A binder for this site on a PadR family transcriptional regulator from the Terrabacteria group faced a mixed chemical problem. Exposed aromatic rings lay among charged side chains, next to a loop of small residues that offered little more than backbone. Covering the nonpolar surface risked shutting nearby polar groups away from water without giving them a partner.

Target sequence: MRARVERFSEPALLLLLRERPAHGYELLEALPDVIGETRVDMGNLYRVLRALEEDGVVRSEWHAEAPGPAKRTYELSPEGRRLLDEWATALRRSRERIDGFLERYEGR

Starting nanobody: QVQLQESGGGLVQPGGSLRLSCAASGLTGFILDQGWFRQAPGKEREFVAMINPVISSPDYADSVKGRFTISRDNGKNTVYLQMDSLKPEDTAVYYCAAIYLTRGASGTRTEKTSWGQGTQVTVSS

Predicted complex (target, then binder):
């Protein structure tokens, strides 16, 4: 289906991390509901997380509880918080444009 | 349940090299990450290296960057740790870890960790 507005993978990911630090799998499970998709590709998610970490947008650490789970925890950096605010501004502008389109379509 | 089999530990002089391997078997799900942690006597188990098999993206602890190299044998759920320029501070039991997804009792996917039994690496004159 080609009639999609936009993908919000990056801003949705940042939003989830602002809410709380998370493990990669938690993000994989939560992301579809935020972006309105049925599933998210795991490889794509990890590539995005790696790129964001390289850009200083997120940070991560490995932790182990022996004998227990080993997990990589991601969190939003100060740079990432600023980027999310910029996304919120852009999304508000996009919402206004969409509203205008639909009003015109409906003959208002 | 994932079972891990490590090999390659031993005694080596400072500046020497060792190669560890870790084979995963019994997989009933999907491996997210596989790699090593280490534990010296009286210390907490610490991260050494991890690789994500989907994108073959390695990550290293700062203390081993440039000296250790993690790699994966495609199609065989086996990872290797090449340890070069070994120092006495690298002396520890090295544990392989695999983080994987499986289905729980309710059918919900669950993240699990399996650990190997450990292999001793001793760096001494």
């Amino acid at each position: 289906m080609r009639a999609r507005v936009e993908r919000f993978s990056e801003p949705a990911l940042l939003l989830l991390l602002r809410e709380r630090p998370a493990h990669g799998y938690e993000l994989l499970e939560a992301l579809p509901d935020v972006i309105g998709e049925t599933r998210v590709d795991m490889g794509n998610l990890y590539r995005v997380l790696r790129a964001l970490e390289e850009d200083g947008v997120v940070r991560s650490e490995w932790h182990a509880e022996a004998p227990g789970p080993a997990k990589r925890t991601y969190e939003l950096s100060p740079e990432g918080r600023r980027l999310l605010d910029e996304w919120a501004t852009a999304l508000r502008r996009s919402r206004e444009r969409i509203d205008g389109f639909l009003e015109r379509y409906e003959g208002r | 349940q994932v079972q891990l089999q490590e090999s390659g530990g031993g005694l080596v002089q400072p500046g020497g090299s060792l190669r560890l391997s870790c084979a995963a078997s019994g997989l009933t799900g999907f491996i997210l990450d596989q790699g090593w942690f280490r534990q010296a006597p009286g210390k907490e188990r610490e991260f050494v290296a991890m690789i994500n098999p989907v994108i073959s993206s390695p990550d290293y602890a700062d203390s081993v960057k440039g000296r250790f190299t993690i790699s994966r044998d495609n199609g065989k759920n086996t990872v290797y740790l090449q340890m070069d320029s070994l120092k006495p501070e690298d002396t520890a039991v090295y544990y392989c870890a695999a983080i994987y997804l499986t289905r729980g009792a309710s059918g919900t996917r669950t993240e699990k960790t399996s650990w190997g039994q450990g292999t001793q690496v001793t760096v001494s004159s």

Numbering runs sequentially along each chain and follows no antibody scheme. All structures were computed, and every outcome reflects a model's assessment of the predicted interface, with nothing measured.

In the starting design, binder Asp33, Phe37, Phe47, Met50 and Ile99 gathered around target Trp62. CDR2 met a target helix, where binder Ile55 lay against Gly43, Tyr46 and Arg47, while binder Thr113 and Trp115 hydrogen bonded to the target backbone. This design was the first lead, and all substitutions were in the binder.

## Mutant 1: positions 33 and 34

Asp33 to Phe with Gln34 to Met ranked about level with the starting design and was not kept. In CDR1, Phe33 retained the aspartate's contact with target Trp62 and also reached Tyr46. Position 34 had no consistent target contact in either form, so the contacts did not explain why the extra packing brought no gain.

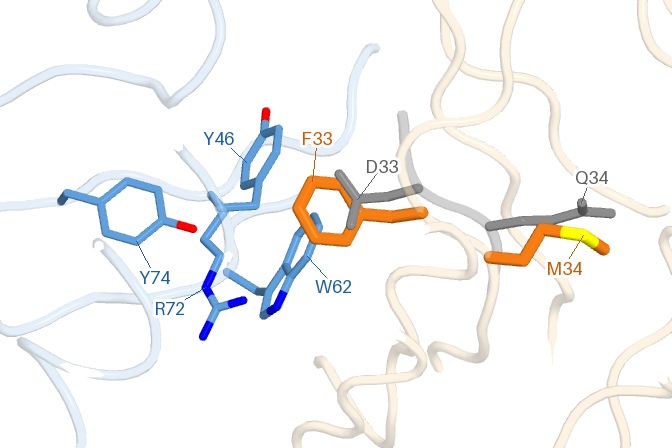
Asp33 to Phe and Gln34 to Met, with old side chains in gray, new ones in orange, and target Tyr46, Trp62, Arg72 and Tyr74 in blue. Dashes in these pictures mark polar contacts in a single prediction; only those that persist from model to model count as bonds in the text.

## Mutant 2: positions 54 and 109

Val54 to Ile with Arg109 to Ile ranked far worse. Val54 in CDR2 had only grazed target Met42 and Gly43, as had Arg109 in CDR3 with target Tyr25. The mutant could not be placed reliably on the target, and such light contacts gave no clear reason for so large a loss.

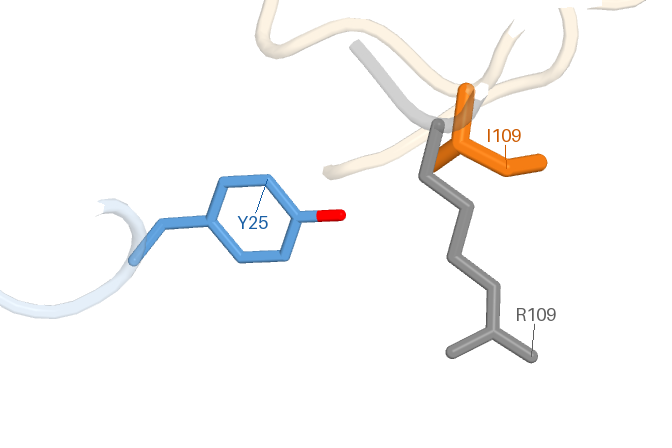
Arg109 to Ile near target Tyr25, overlaid on the earlier design's pose.

## Mutant 3: positions 33 and 99

Asp33 to Phe with Ile99 to Val came out ahead in the prediction and became the current lead. Where the aspartate had met only target Trp62, the phenyl ring lay against Tyr46, Trp62 and Arg72, a plausible fit between aromatic surfaces and a flat cationic group. The smaller Val99 in CDR3 kept its contacts with target Trp62 and Ala70. It may have made room for the ring, but neither substitution was tested alone.

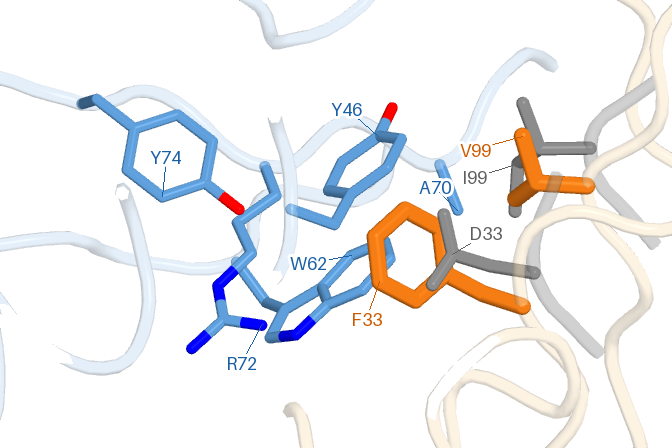
Asp33 to Phe and Ile99 to Val among target Tyr46, Trp62, Ala70 and Arg72.

## Mutant 4: positions 34 and 109

Gln34 to Met with Arg109 to Ile was predicted to be very harmful. In the current lead, Arg109 rested against target Tyr25 and Leu28 and made a backbone hydrogen bond with Tyr25, whereas Gln34 had no regular partner. That made position 109 the likelier cause, although no dependable complex emerged to confirm it.

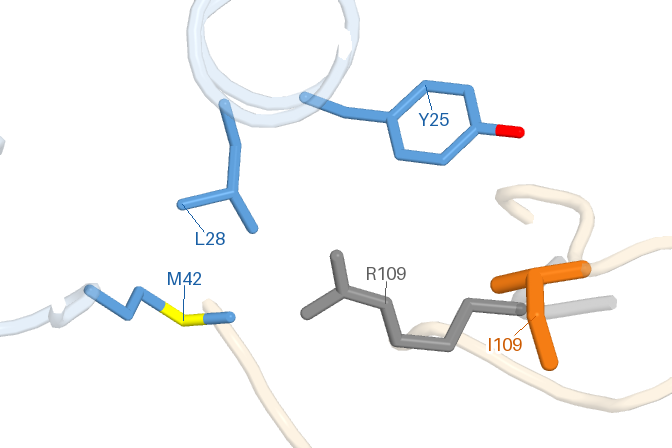
Arg109 to Ile beside target Tyr25, Leu28 and Met42.

## Mutant 5: positions 57 and 109

Combining Ser57 to Asp with Arg109 to Ile left the design far behind in the prediction. Asp57 in CDR2 turned a hydrogen bond with target Arg50 into a salt bridge. Ile109 still touched target Tyr25 but lost the hydrogen bond and the contact with Leu28, suggesting that a short, branched side chain was a poor substitute for arginine's reach.

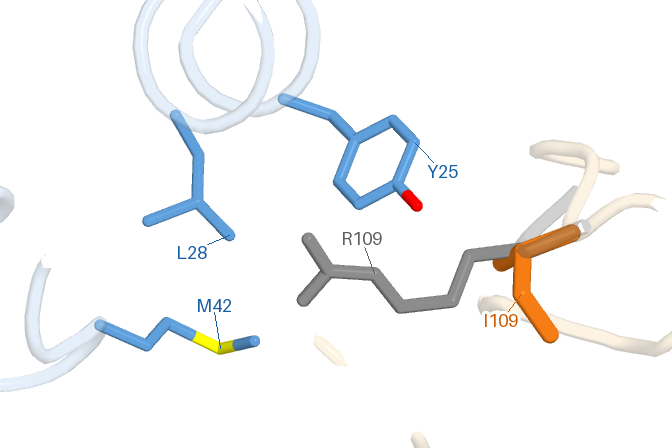
Arg109 to Ile with target Tyr25, Leu28 and Met42.

## Mutant 6: positions 54 and 109

Val54 to Ile and Arg109 to Ile, now made in the lead carrying Phe33 and Val99, again ranked far worse. Val54 had only brushed target Gly43, while Arg109 had engaged target Tyr25 and Leu28. The mutant's placement was uncertain, but poor results alongside several different substitutions pointed toward Ile109.

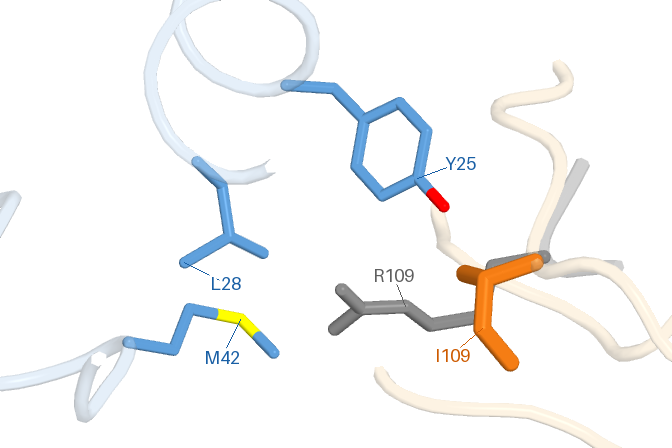
Target Tyr25, Leu28 and Met42 around the Arg109 to Ile substitution.

## Mutant 7: positions 52 and 113

With Asn52 to Phe and Thr113 to Trp, the nanobody was predicted to bind far more weakly. Asn52 had skimmed target Tyr46, and Thr113 had sat against target Pro69 while hydrogen bonding to the backbone of Ala70. Tryptophan removed that hydroxyl and added bulk at a close approach, but without a trustworthy structure either new ring could have been responsible.

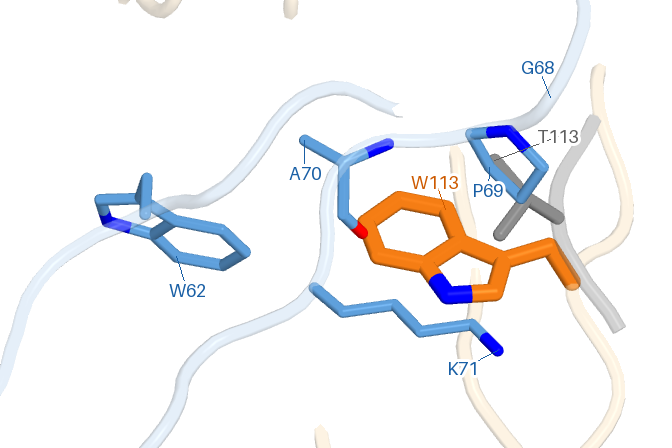
Thr113 to Trp beside target Trp62, Gly68, Pro69, Ala70 and Lys71.

## Mutant 8: positions 55 and 57

Ile55 to Glu with Ser57 to Ala ranked worse. Glu55 gave up isoleucine's contacts with target Tyr46 and Arg47 for a salt bridge to Arg50. Ala57 touched that arginine without serine's hydrogen bond, and binder Phe30 left target Met42. The new charge pair apparently did not repay these losses.

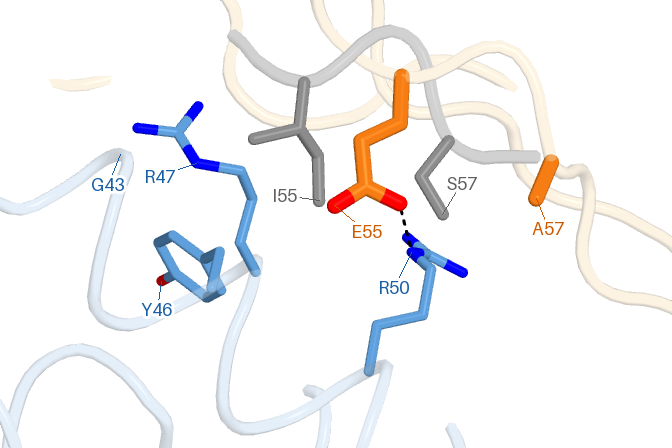
Ile55 to Glu and Ser57 to Ala facing target Gly43, Tyr46, Arg47 and Arg50.

## Mutant 9: positions 32 and 53

Leu32 to Asn with Pro53 to Leu was predicted to bind more tightly, and both were carried forward. Leu32 had lain against target Met42, whereas Asn32 only grazed Met42 and Tyr46, and position 53 made no lasting contact before or after.

The gains appeared elsewhere: binder Asn52 and Val54 settled against target Tyr46, and binder Phe37 reached target His63. Binder Phe30 and Val99 lost target Met42 and Ala70, respectively. Removing proline's backbone constraint may have let CDR2 reseat, though the two effects were not separated.

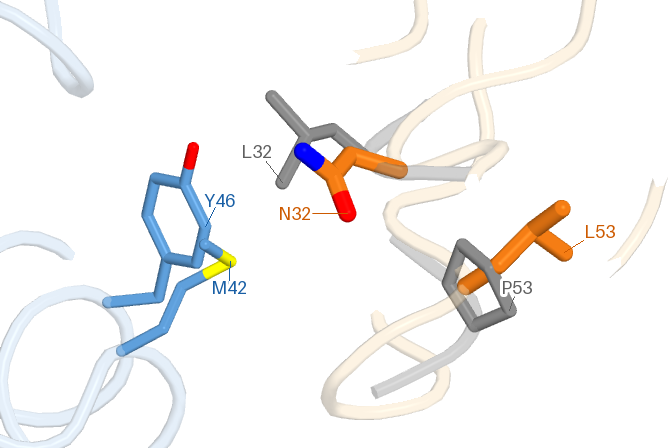
Leu32 to Asn and Pro53 to Leu near target Met42 and Tyr46.

## Mutant 10: positions 33 and 109

Phe33 to Glu with Arg109 to Leu was predicted to be roughly harmless, and the current lead stood. Glu33 kept target Trp62, lost Tyr46 and formed a salt bridge with Arg72. Arg109, which by now paired with target Glu29, gave way to a leucine that simply touched it. The gained and lost salt bridges may have offset each other, and arginine was evidently dispensable in this combination.

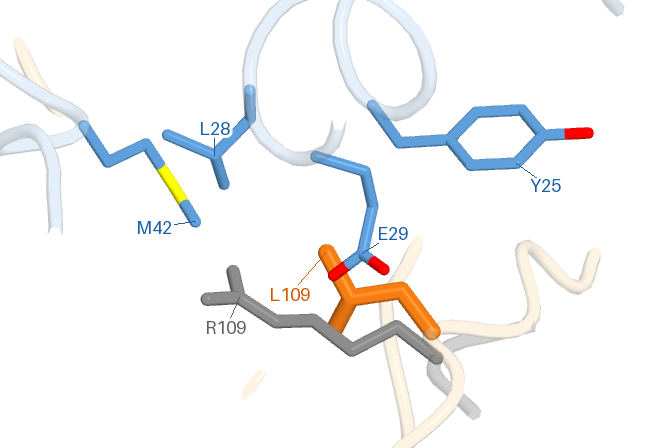
Arg109 to Leu with target Tyr25, Leu28, Glu29 and Met42.

## Mutant 11: positions 55 and 111

Ile55 to Val with Glu111 to Asp came out far behind in the prediction. Asp111 in CDR3 preserved the contact with target Tyr25, but Val55 held only target Arg47, losing Gly43 and Tyr46. Binder Ser57 also lost its hydrogen bond to target Arg50, while binder Leu101 gained target Met42. Thinner coverage of the helix seemed the likeliest cause.

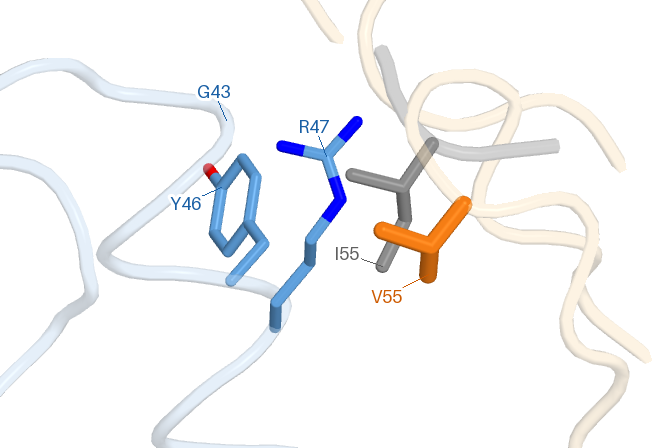
Ile55 to Val against target Gly43, Tyr46 and Arg47.

## Mutant 12: positions 32 and 55

Asn32 to Tyr with Ile55 to Trp ranked far worse. Tyr32 and binder Leu101 both engaged target Met42, and Trp55 met the same helix residues as isoleucine had. However, binder Asn52 and Val54 came off target Tyr46, and the bond from binder Ser57 to target Arg50 disappeared. The larger rings may have propped the rest of CDR2 away from the helix.

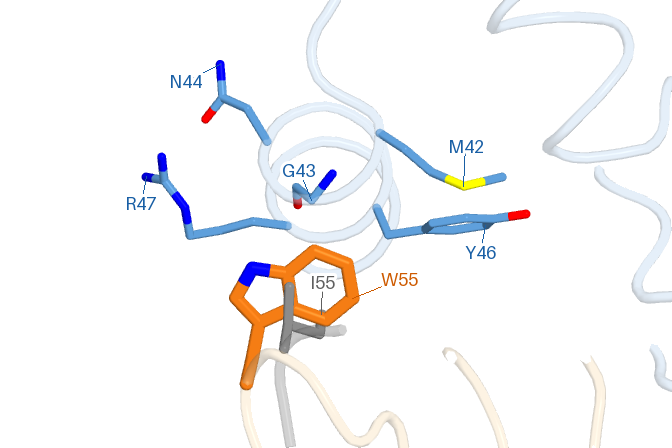
Ile55 to Trp beside target Met42, Gly43, Asn44, Tyr46 and Arg47.

## Mutant 13: positions 55 and 109

Ile55 to Phe together with Arg109 to Trp was predicted to weaken binding greatly. Phe55 lost target Gly43, and binder Asn52 and Val54 again parted from target Tyr46, consistent with a ring fitting poorly there. Trp109 exchanged the salt bridge with target Glu29 for a backbone hydrogen bond and contact with target Leu28 and Glu29, which may also have mattered.

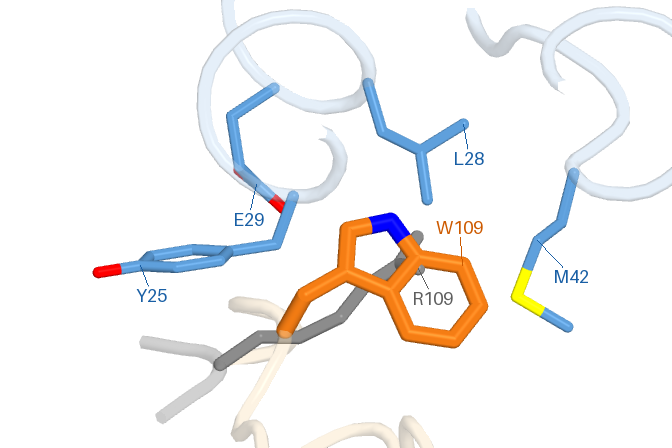
Arg109 to Trp near target Tyr25, Leu28, Glu29 and Met42.

## Mutant 14: positions 55 and 109

Ile55 to Tyr with Arg109 to Val ranked far below the current lead. The pair replaced both the aliphatic contact with the helix and the charged partner of target Glu29. Valine branches next to the backbone, as the earlier Ile109 did, but the modelled complex was too uncertain to assign a cause.

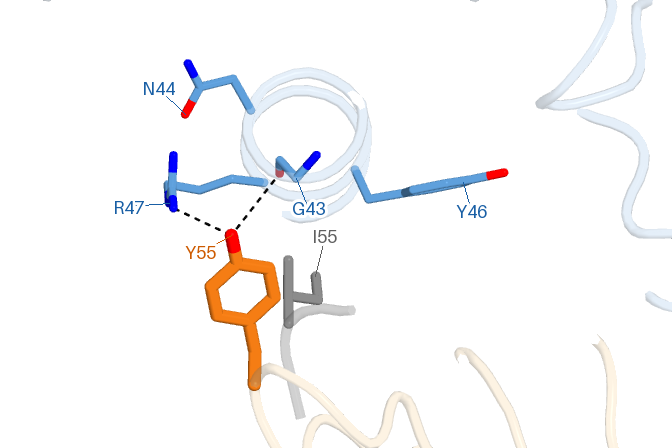
Ile55 to Tyr with target Gly43, Asn44, Tyr46 and Arg47.

## Mutant 15: positions 55 and 99

Ile55 to Thr with Val99 to Gln was predicted to be strongly harmful. The smaller, more polar Thr55 only skimmed the helix, and binder Asn52 and Val54 lost target Tyr46. Gln99 traded contact with target Trp62 for a hydrogen bond to the backbone of Ala70, which binder Thr113 now also lay against. Both substitutions surrendered nonpolar packing, probably at a greater cost than these gains covered.

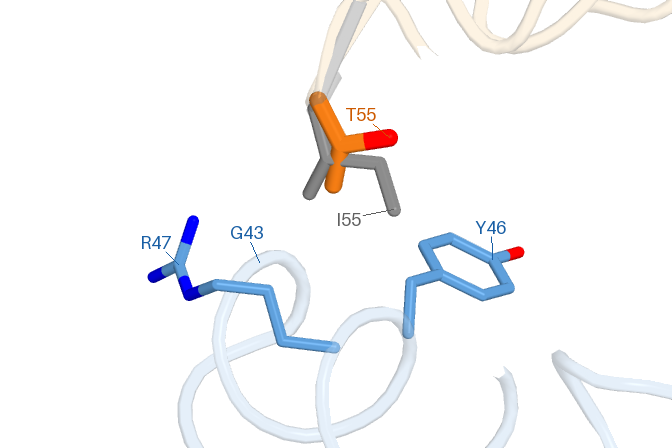
Ile55 to Thr facing target Gly43, Tyr46 and Arg47.

## Mutant 16: positions 55 and 109

Ile55 to His with Arg109 to Lys fell far behind in the prediction. His55 retained only target Arg47, and binder Asn52 and Val54 left target Tyr46, although binder Leu101 gained target Met42. Lys109 made a backbone hydrogen bond with target Tyr25 in place of the salt bridge to Glu29, so preserving the charge did not preserve the interaction.

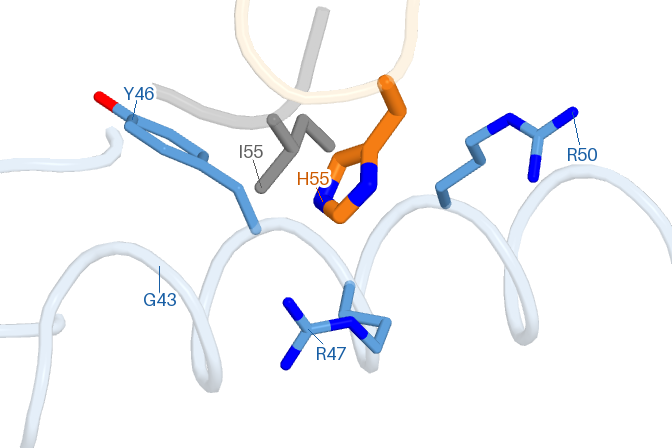
Ile55 to His beside target Gly43, Tyr46, Arg47 and Arg50.

## Mutant 17: positions 32 and 57

Asn32 to Val with Ser57 to Asp ranked better and became the current lead. Val32 set a nonpolar surface against target Tyr46, which asparagine had only brushed, and Asp57 replaced the hydrogen bond to target Arg50 with a salt bridge. Binder Phe33 regained target Arg72 and binder Val99 regained target Ala70, while binder Val54 left target Tyr46. Either substitution could have supplied the gain, and the result suggested that Ile109 had been the liability in mutant 5.

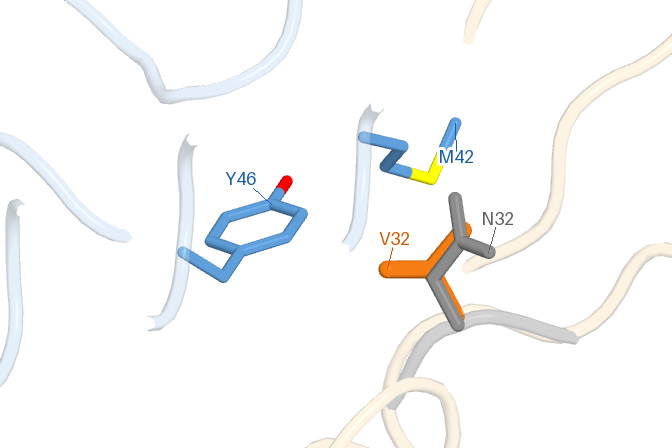
Asn32 to Val near target Met42 and Tyr46.

## Mutant 18: positions 33 and 113

Phe33 to Val with Thr113 to Ser was predicted to bind much more weakly. Valine lacked the ring that had spanned target Tyr46, Trp62 and Arg72. Serine kept a hydroxyl but removed a methyl group from the residue adjoining target Pro69. Lost packing was a reasonable inference, though no reliable arrangement was found.

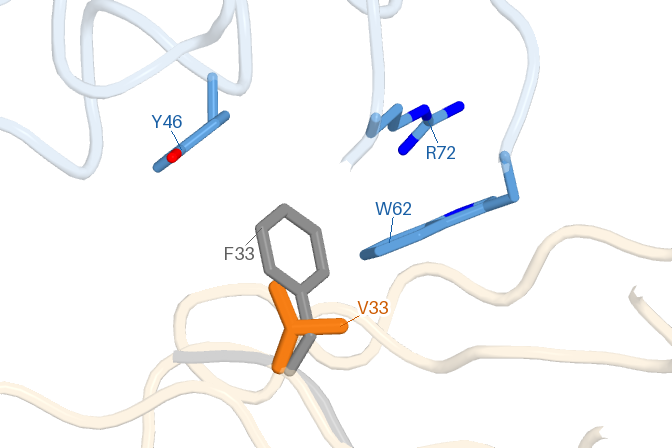
Phe33 to Val overlaid on the earlier design's pose, with target Tyr46, Trp62 and Arg72.

## Mutant 19: positions 33 and 52

Phe33 to Leu with Asn52 to Asp ranked far worse. Both original residues had contacted target Tyr46. Leucine offered no flat aromatic face, and aspartate may have put a charge where a neutral amide was better tolerated, but the mutant's position on the target was unresolved.

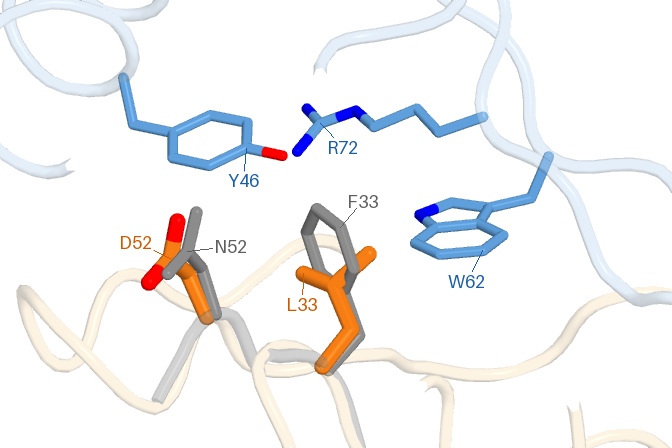
Phe33 to Leu and Asn52 to Asp overlaid on the earlier design's pose, with target Tyr46, Trp62 and Arg72.

## The resulting design and the target's preferences

Mutant 17 was the best design overall and ranked far better than the start. Its net substitutions were Leu32 to Val, Asp33 to Phe, Pro53 to Leu, Ser57 to Asp and Ile99 to Val, and its interface was predicted with confidence.

Final nanobody: QVQLQESGGGLVQPGGSLRLSCAASGLTGFIVFQGWFRQAPGKEREFVAMINLVISDPDYADSVKGRFTISRDNGKNTVYLQMDSLKPEDTAVYYCAAVYLTRGASGTRTEKTSWGQGTQVTVSS

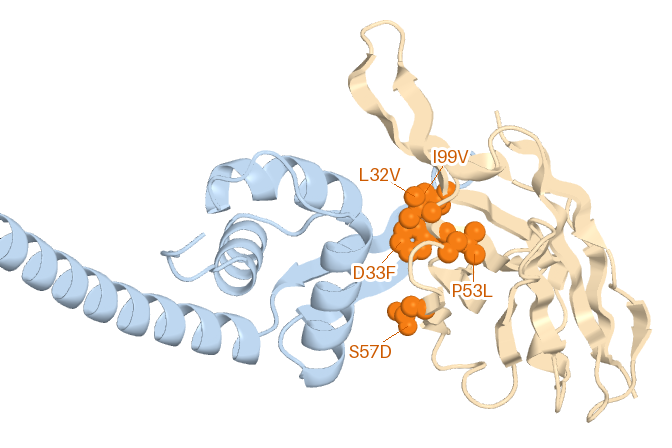
The whole final complex, with the target in pale blue, the binder in pale orange and side chains that differ from the start as orange spheres.

The predictions favored a nonpolar cluster around target Trp62, built from binder Phe33, Phe37, Phe47, Met50 and Val99, with Phe33 also joining Val32 and Asn52 at target Tyr46. Acidic side chains answered the surrounding positive charges: binder Asp57, Asp59 and Glu111 paired with target Arg50, Arg72 and Lys71, respectively. Binder Leu101 covered target Tyr25 and Met42, while binder Thr113 and Trp115 held the target backbone at Ala70 and Gly68. Several of these positions, including all the framework contacts, were never varied, and Leu53 stayed without any steady contact.

On the helix, the predictions favored isoleucine at binder position 55, since every mutant with a smaller, aromatic, polar or charged replacement ranked worse. They also argued against isoleucine or valine at 109, although leucine was tolerated in one pairing and Arg109 was not among the final contacts. Valine or leucine at 33, and replacements of Asn52 or Thr113, appeared only in mutants that ranked far worse. Because substitutions always came in pairs, the repeated patterns gave the firmest guidance: keep Ile55, and avoid a side chain branched next to the backbone at 109.